Target, a ketosteroid isomerase-like protein from Streptosporangiales: MDVIRGYYDAMRHKSADELAELYAEDAVHEFPFRMDGMPEALHGREQIRAAYTATWGASPFDVTDVRDVVVHRGLDPEVFVSEHTVVGTVAGQVLSVPGLLVLRVRDGLIVHNRDYMDATAVTRIRQAA

Starting nanobody: QVQLVESGGGLVQAGDSLTLSCAASGRTEVILNMGWFRQHPGKEREFVASISRIGGKTYYADSVKGRFTISRDDVKNMVYLQMNSLKPEDTAVYYCAADWTFIALRDPEDVDYWGQGTQVTVSS

Predicted starting complex, target first:
């Protein structure tokens, strides 16, 4: 699972460039658990790069570990479900943010990512700051 | 470092139109939402309008919907507020605002970068 390892490395580094290179050029990154005001999806590698350049570039959340990774293979061999917990600090306080990705991978690239992120994570980061 | 600079404020008559501009500079790549808040004398800052880089979605306070239009120019790192049919109650200091999250900017407590403000005065 080179793509999944690469995904969590990009998270650890907060590197939008590393992240974007894992996606196909026309890939879709969805947010099924979005809060009101979040986009339904990011369309294409370059929109994904721009979005994460901004949010990972400015967020005060300092990632220290990505742990509890469990990967499940779907009946469709292109589909994977990966559970994880992102651990980091904000102003010396430790926060743990669980997450789950449903990925469709084709030719070694992500073509579709349903990112079931905890939408309250932004609020928790800002409150801890 | 992100800096926001407003321009275009002034004194106008009720019913007039005015365009506010905000130029972003510095680390503009960290900006996802830009918008406008305003502060009436003796009151807290209140939401006016915002626009997202992702998909260009726009949001308006009920009090300005239909009269004000927000737009952005990502090449110039500019956001504009076209204010039509101005009323004396629109008199306020207008602040450019920005943040870095995927969540639409509508609450002043969520603003990460503020401009200095520009006065708009609408006389009867």
């Amino acid at each position: 699972m080179d793509v999944i390892r690469g995904y969590y490395d990009a998270m650890r580094h907060k590197s939008a460039d590393e992240l974007a290179e894992l996606y196909a050029e026309d890939a879709v990154h969805e947010f099924p658990f979005r809060m009101d005001g979040m986009p339904e999806a990011l369309h294409g590698r370059e929109q994904i790069r721009a979005a994460y350049t901004a949010t990972w570039g400015a967020s005060p959340f300092d990632v220290t570990d990505v742990r509890d990774v469990v990967v499940h293979r779907g009946l469709d061999p292109e589909v994977f479900v990966s559970e994880h917990t992102v651990v980091g600090t904000v102003a010396g306080q430790v926060l743990s943010v669980p997450g789950l990705l449903v990925l469709r991978v084709r030719d070694g690239l992500i073509v579709h990512n349903r990112d079931y992120m905890d939408a309250t994570a932004v609020t928790r980061i800002r409150q801890a700051a | 470092q992100v800096q926001l600079v407003e321009s275009g404020g002034g004194l106008v008559q009720a019913g007039d139109s005015l365009t506010l501009s905000c130029a972003a500079s510095g680390r503009t790549e960290v900006i996802l939402n830009m918008g406008w808040f305003r502060q009436h004398p003796g009151k807290e800052r209140e939401f006016v309008a915002s626009i997202s880089r992702i998909g260009g979605k726009t949001y308006y306070a009920d009090s300005v919907k239909g009269r004000f239009t927000i737009s952005r120019d990502d090449v110039k790192n500019m956001v504009y507020l076209q204010m039509n049919s101005l009323k004396p109650e629109d008199t306020a200091v207008y602040y450019c605002a920005a943040d870095w999250t995927f969540i639409a900017l509508r609450d002043p407590e969520d603003v990460d970068y503020w401009g200095q403000g520009t006065q708009v005065t609408v006389s009867s």

The site on the target spanned a helical stretch from Ala51 to Ala58, the adjoining Ser59 and Pro60, loop residues Phe31 and Met35 to Pro39, strand residue Leu42, and helical Val122, Ile125 and Arg126. Residues are numbered sequentially along each chain, not by an antibody scheme, and every swap was in the nanobody. All structures and binding effects described here were computed, not measured in a laboratory.

The first round tried T101V in CDR3, and the modelled interaction got weaker. Thr101 had rested against the target's Val122. Valine, similar in shape but lacking the hydroxyl, kept that contact and also reached the target's Arg126. The contacts did not explain the decline, and the starting design remained the current lead.

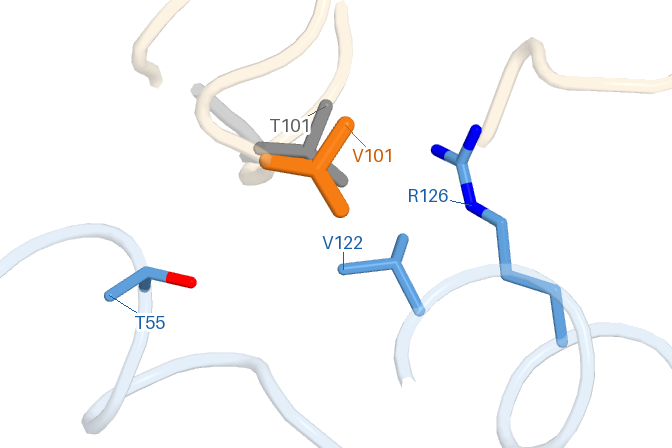
T101V beside target Thr55, Val122 and Arg126, with the old side chain gray, the new one orange and target residues blue. Only one of the repeated predictions is pictured each time, with dashes for its possible hydrogen bonds; the text counts only contacts that most of the models share.

Round 2 combined V30R+S52T+I103G, one swap in each CDR, and was expected to give a stronger binder. Val30 had lain against the target's Gly57 and Ala58, and Ile103 against its Met38 and Val122. Their replacements only grazed the target, as did Thr52. The pose shifted, however: binder Leu32 gained target Thr55 and Ala58, and binder Ile54 traded target Leu42 for Ala51, while Arg27 and Glu29 lost their earlier holds. The nanobody may have seated better overall, though no single swap could be credited. This became the current lead.

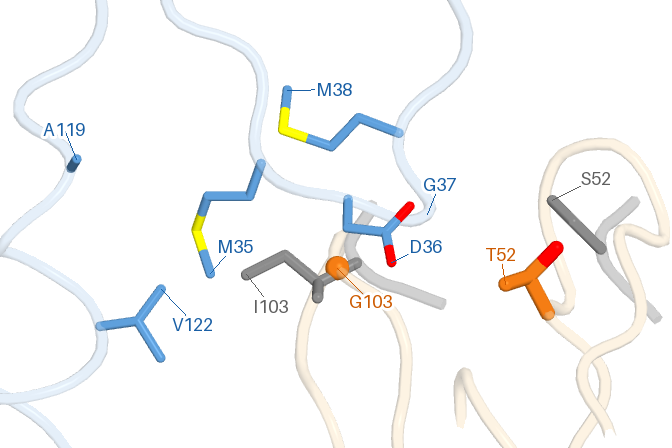
I103G and S52T near target Met35 to Met38 and Val122.

I31K+I54R came next and badly underperformed in silico. The variant could not be placed reliably on the target. Ile31 in CDR1 had only brushed target Ala58, but Ile54 in CDR2 had sat against target Pro39 and Ala51, a nonpolar patch that plausibly offered little to a charged arginine.

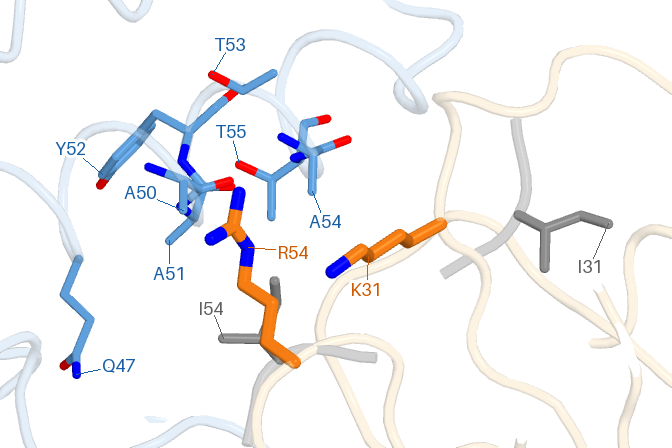
I54R and I31K laid onto the earlier pose, near target Ala51, Ala54 and Thr55.

In round 4, L32Y+Y59S+D112W was predicted to be very harmful, leaving the binding geometry uncertain. Leu32 had fitted against the target's Ala54, Thr55 and Ala58, Tyr59 had hydrogen-bonded to its Gly37 backbone, and Asp112 had formed a salt bridge with its Arg126. Crowding, lost reach or lost charge could each have been responsible.

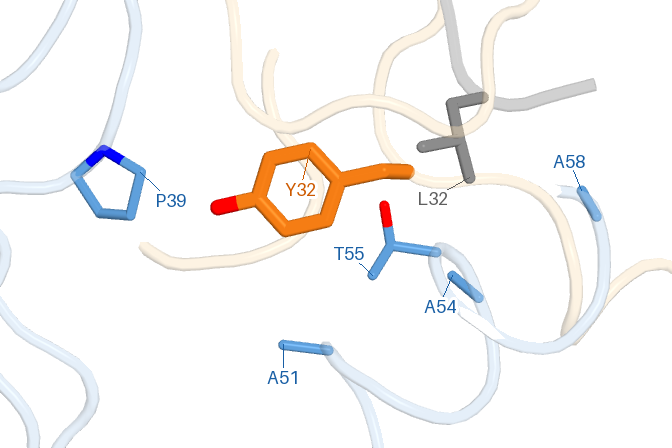
L32Y near target Ala54, Thr55 and Ala58.

With T52I in CDR2, the modelled interaction weakened. Threonine had lightly touched target Gly37, whereas isoleucine made no consistent contact. A small hydroxyl-bearing residue may have suited this edge better than a larger hydrocarbon.

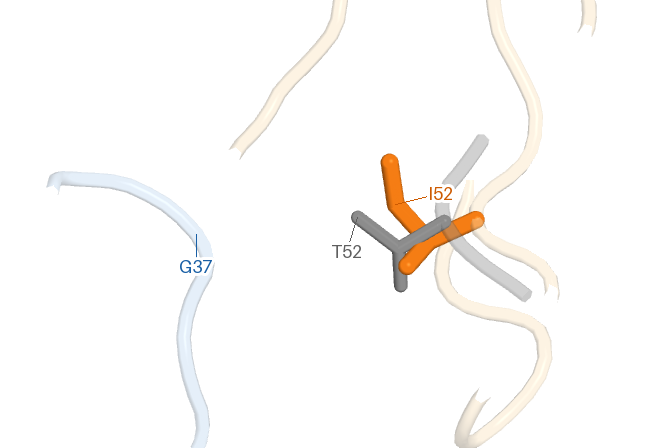
T52I near target Gly37.

Round 6, T52S+D99N+W100F, was expected to reduce affinity sharply, and no dependable pose emerged. Serine restored the original residue at 52. In CDR3, asparagine removed the charge that had paired Asp99 with target Arg126, and phenylalanine shrank the ring that had spanned target Ala58, Ser59, Pro60, Val122 and Ile125. Either CDR3 swap was a plausible cause.

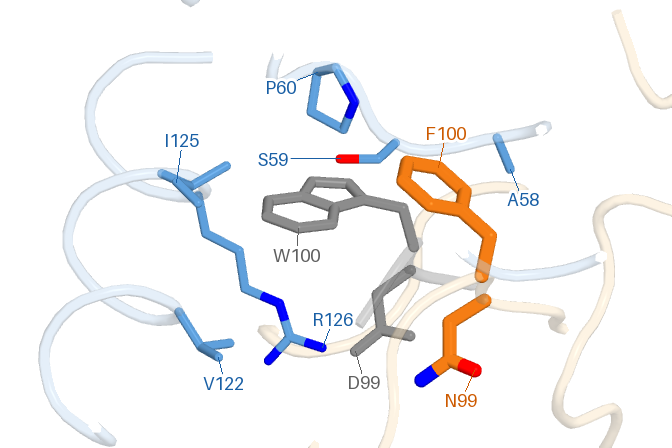
W100F and D99N near target Ala58 to Pro60, Val122, Ile125 and Arg126.

K57F in CDR2 outperformed the current lead in silico. Lys57 had made no lasting contact, while phenylalanine lay against the target's Gly37 and Pro39. Glycine leaves its backbone exposed and proline offers a nonpolar ring, so a flat aromatic face probably suited this loop. Binder Arg30 and Ala104 also gained contacts, with target Ala58 and Asp36 respectively. The swap was carried forward.

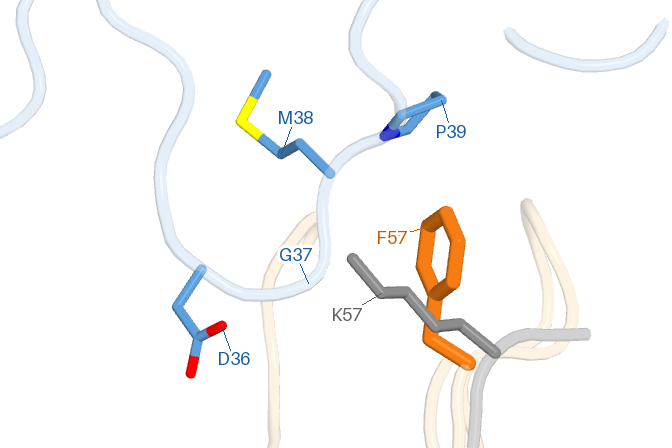
K57F beside target Asp36 to Pro39.

Round 8 tested E29S in CDR1, which was predicted to be harmless but no help. Glutamate had skimmed the target's Ala54, Gly57 and Ala58, and serine still skimmed the latter two. The position appeared peripheral, and Glu29 stayed.

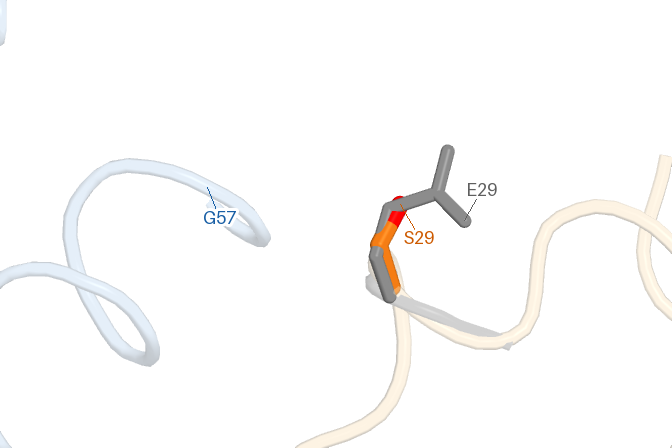
E29S near target Gly57.

D110N in CDR3 left the modelled interaction essentially unchanged. Both residues touched target Arg126 and hydrogen-bonded to it through their backbone, an interaction that needs no side-chain charge. Asp110 was retained.

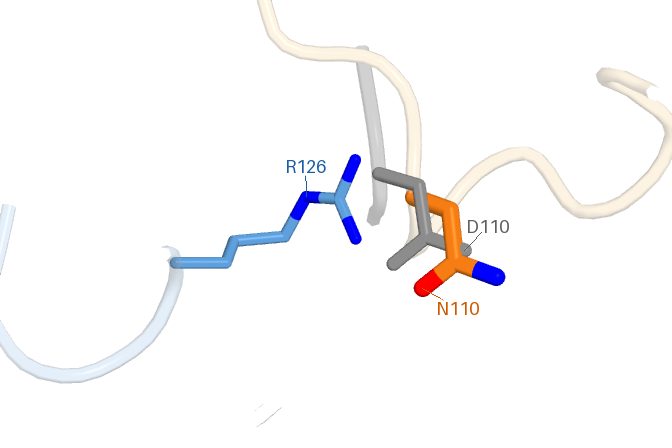
D110N beside target Arg126.

The combination R53Y+E109Y+D112I was expected to be a much weaker binder. Tyr53 kept arginine's contact with target Ala54, and Tyr109 lost only a faint touch on target Arg126. Ile112, however, could not replace aspartate's salt bridge to that arginine, making it the likeliest culprit, although it was not tested alone. Binder Tyr59 and Ala104 also slipped off target Asp36.

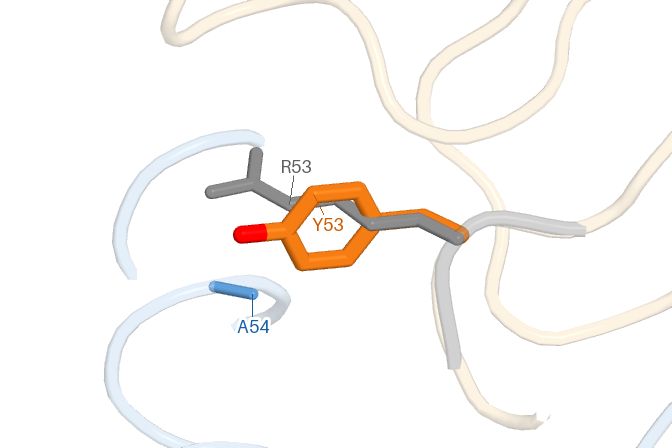
R53Y beside target Ala54.

Round 11 made the CDR2 swap Y59R, predicted to be harmful. Tyrosine had lain against the target's Asp36 and Gly37 and hydrogen-bonded to the Gly37 backbone. Arginine formed a salt bridge with Asp36 instead, while binder Arg30, Ile54 and Ala104 each lost contact with part of the site. An exposed charge pair apparently did not repay the loss of the ring and its hydrogen bond.

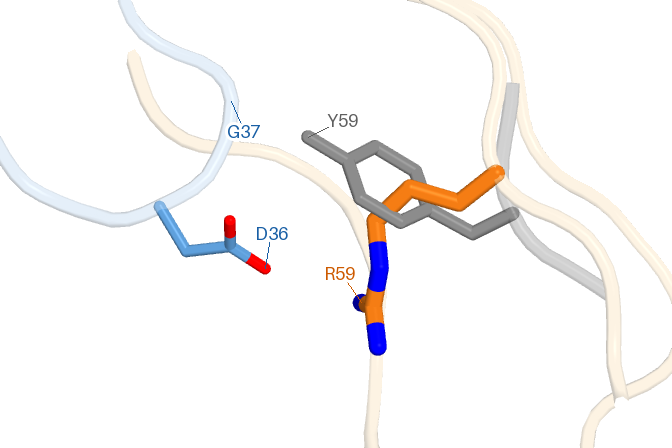
Y59R beside target Asp36 and Gly37.

Y59Q, at the same position, also underperformed in silico. Glutamine merely grazed target Asp36. Binder Phe57 lost target Pro39, and Ala104 and Arg106 let go of Asp36, the latter giving up a salt bridge. Both replacements being flexible, the results suggested that tyrosine's rigid ring helped hold this region against the target loop.

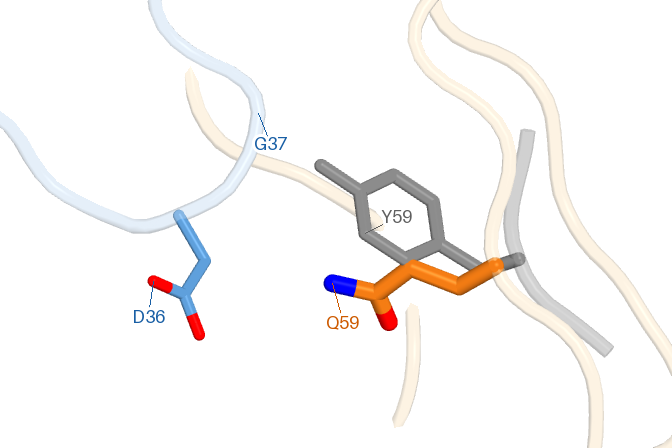
Y59Q near target Asp36 and Gly37.

In round 13, R30I+L32M+W100Q was expected to reduce affinity greatly, and the complex had no trustworthy arrangement. The swaps removed Arg30, which had hydrogen-bonded to the target's Ser59 backbone, put a more flexible chain in Leu32's place against the target helix, and exchanged Trp100's broad ring for an amide. Their effects could not be separated.

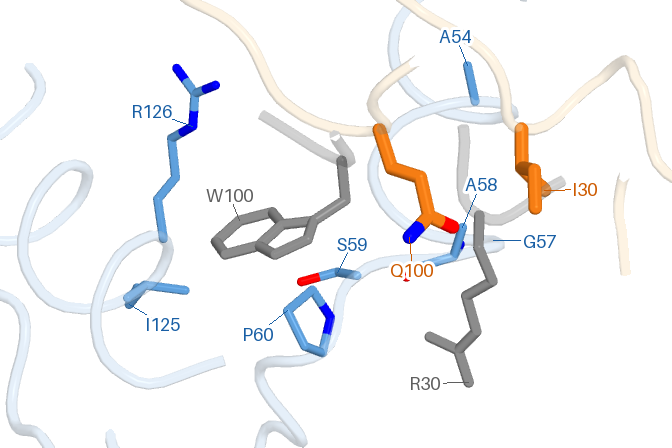
W100Q and R30I near target Gly57 to Pro60, Ile125 and Arg126.

R30T+W100R made the modelled interaction far weaker, again without a credible pose. Besides shortening residue 30, it put a positive charge where tryptophan had touched target Arg126 and nonpolar neighbors such as Pro60 and Ile125. Repulsion and poorer packing were both possible.

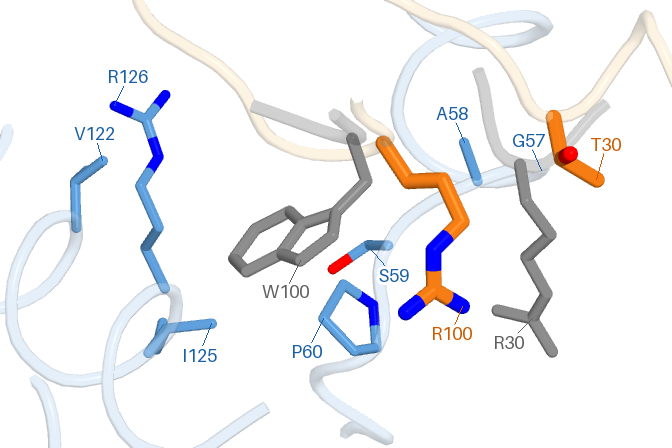
W100R and R30T near target Ala58 to Pro60, Val122, Ile125 and Arg126.

Round 15 tried W100Q alone, and it was predicted to be severely harmful. This one swap was enough to leave the pose unresolved. Tryptophan had bridged the target's Ala58 to Pro60 segment and the helix bearing Ile125 and Arg126. That span probably required a large aromatic surface, consistent with the declines in variants carrying phenylalanine or arginine there.

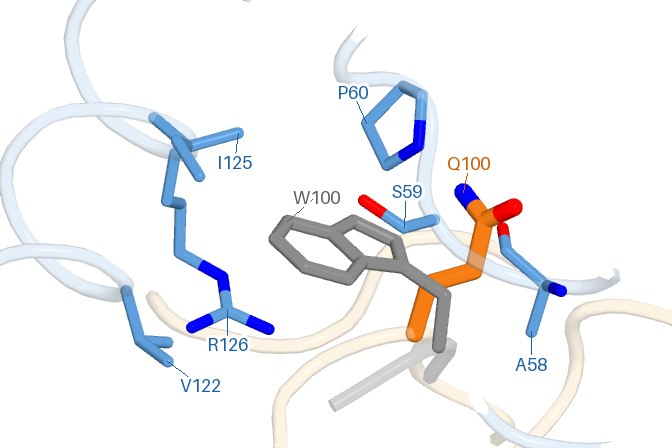
W100Q laid onto the earlier pose, near target Ala58 to Pro60, Ile125 and Arg126.

E29D+F57L+G103V was expected to be a weaker binder. Asp29 stayed as peripheral as glutamate, and Leu57 kept target Gly37 but lost Pro39. Val103 reached target Met35 and Val122, yet binder Phe102 lost target Phe31, Tyr59 lost target Asp36, and Arg30 lost its hydrogen bond. The missing ring or the added bulk at 103 may have unsettled the fit.

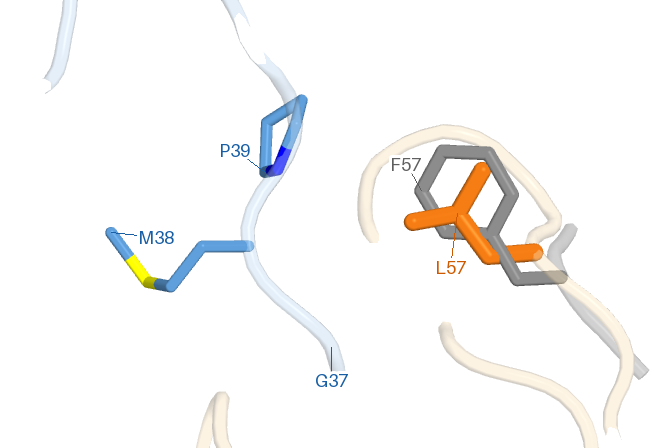
F57L near target Gly37, Met38 and Pro39.

Round 17, T52V+I54D+D99V, fell far short in silico and yielded no reliable docking geometry. It removed the hydroxyl near target Gly37, placed a charge where isoleucine had met target Pro39, Ala51 and Ala54, and took away Asp99's partnership with target Arg126. Any of these could have contributed.

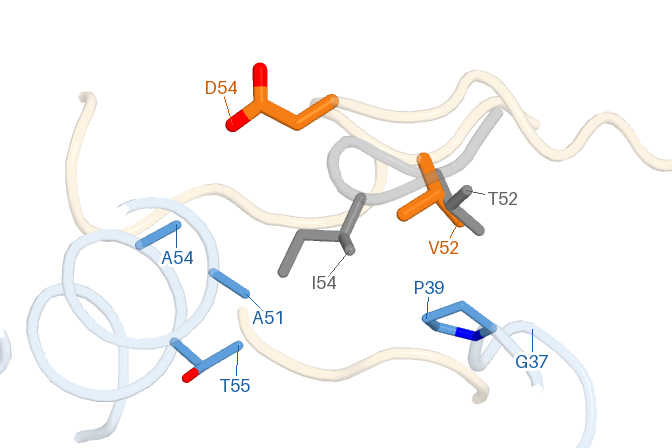
I54D and T52V laid onto the earlier pose, near target Gly37, Pro39, Ala51 and Ala54.

The CDR3 pair T101V+R106K was expected to enhance affinity, and it became the current lead. Valine again added target Arg126 to the Val122 contact, lysine preserved arginine's salt bridge with target Asp36, and binder Tyr59 lost its contact with that aspartate. Since T101V alone had been predicted to harm the starting design, the gain could have come from lysine, the pairing or the altered background. The contacts did not settle which.

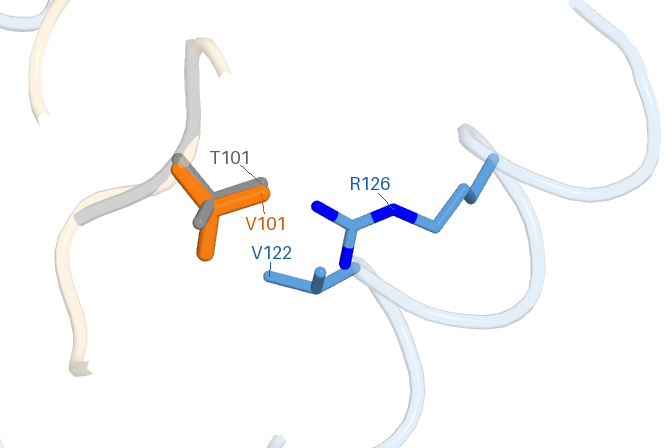
T101V beside target Val122 and Arg126.

That design was the best overall, carrying V30R+S52T+K57F+T101V+I103G+R106K. Its interface was confidently modelled, and it was expected to be a much stronger binder than the start.

Final nanobody: QVQLVESGGGLVQAGDSLTLSCAASGRTERILNMGWFRQHPGKEREFVASITRIGGFTYYADSVKGRFTISRDDVKNMVYLQMNSLKPEDTAVYYCAADWVFGALKDPEDVDYWGQGTQVTVSS

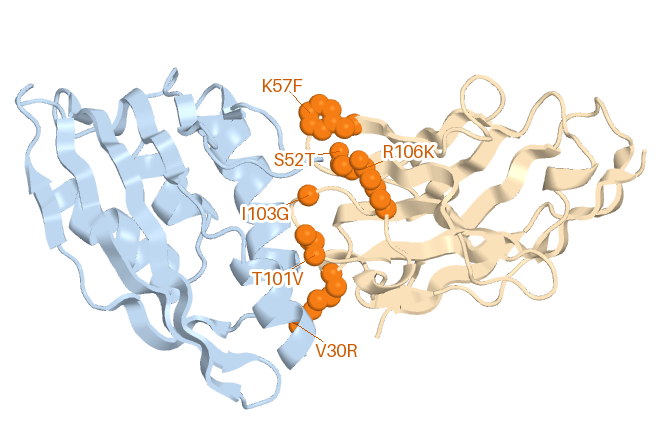
The final complex, with the target pale blue, the binder pale orange and side chains differing from the start as orange spheres.

For this target, the predictions favored tryptophan at binder position 100, reaching from target Ala58 and Pro60 to Ile125, and aromatic rings against the target's Gly37 loop: Phe57, and Tyr59 with its hydrogen bond to the backbone. The best design also set nonpolar Leu32, Ile54 and Phe102 against the target's Ala51 to Ala58 helix and nearby loop residues. It met target Arg126 with acidic Asp99 and Asp112, and target Asp36 with a basic residue at 106, though these positions were never changed singly. Binder positions 29 and 110 tolerated the neutral polar swaps tried. The predictions argued against replacing Trp100 or Tyr59 with flexible polar residues and against isoleucine at 52. Less directly, they warned against charging position 54 or removing the acids at 99 and 112.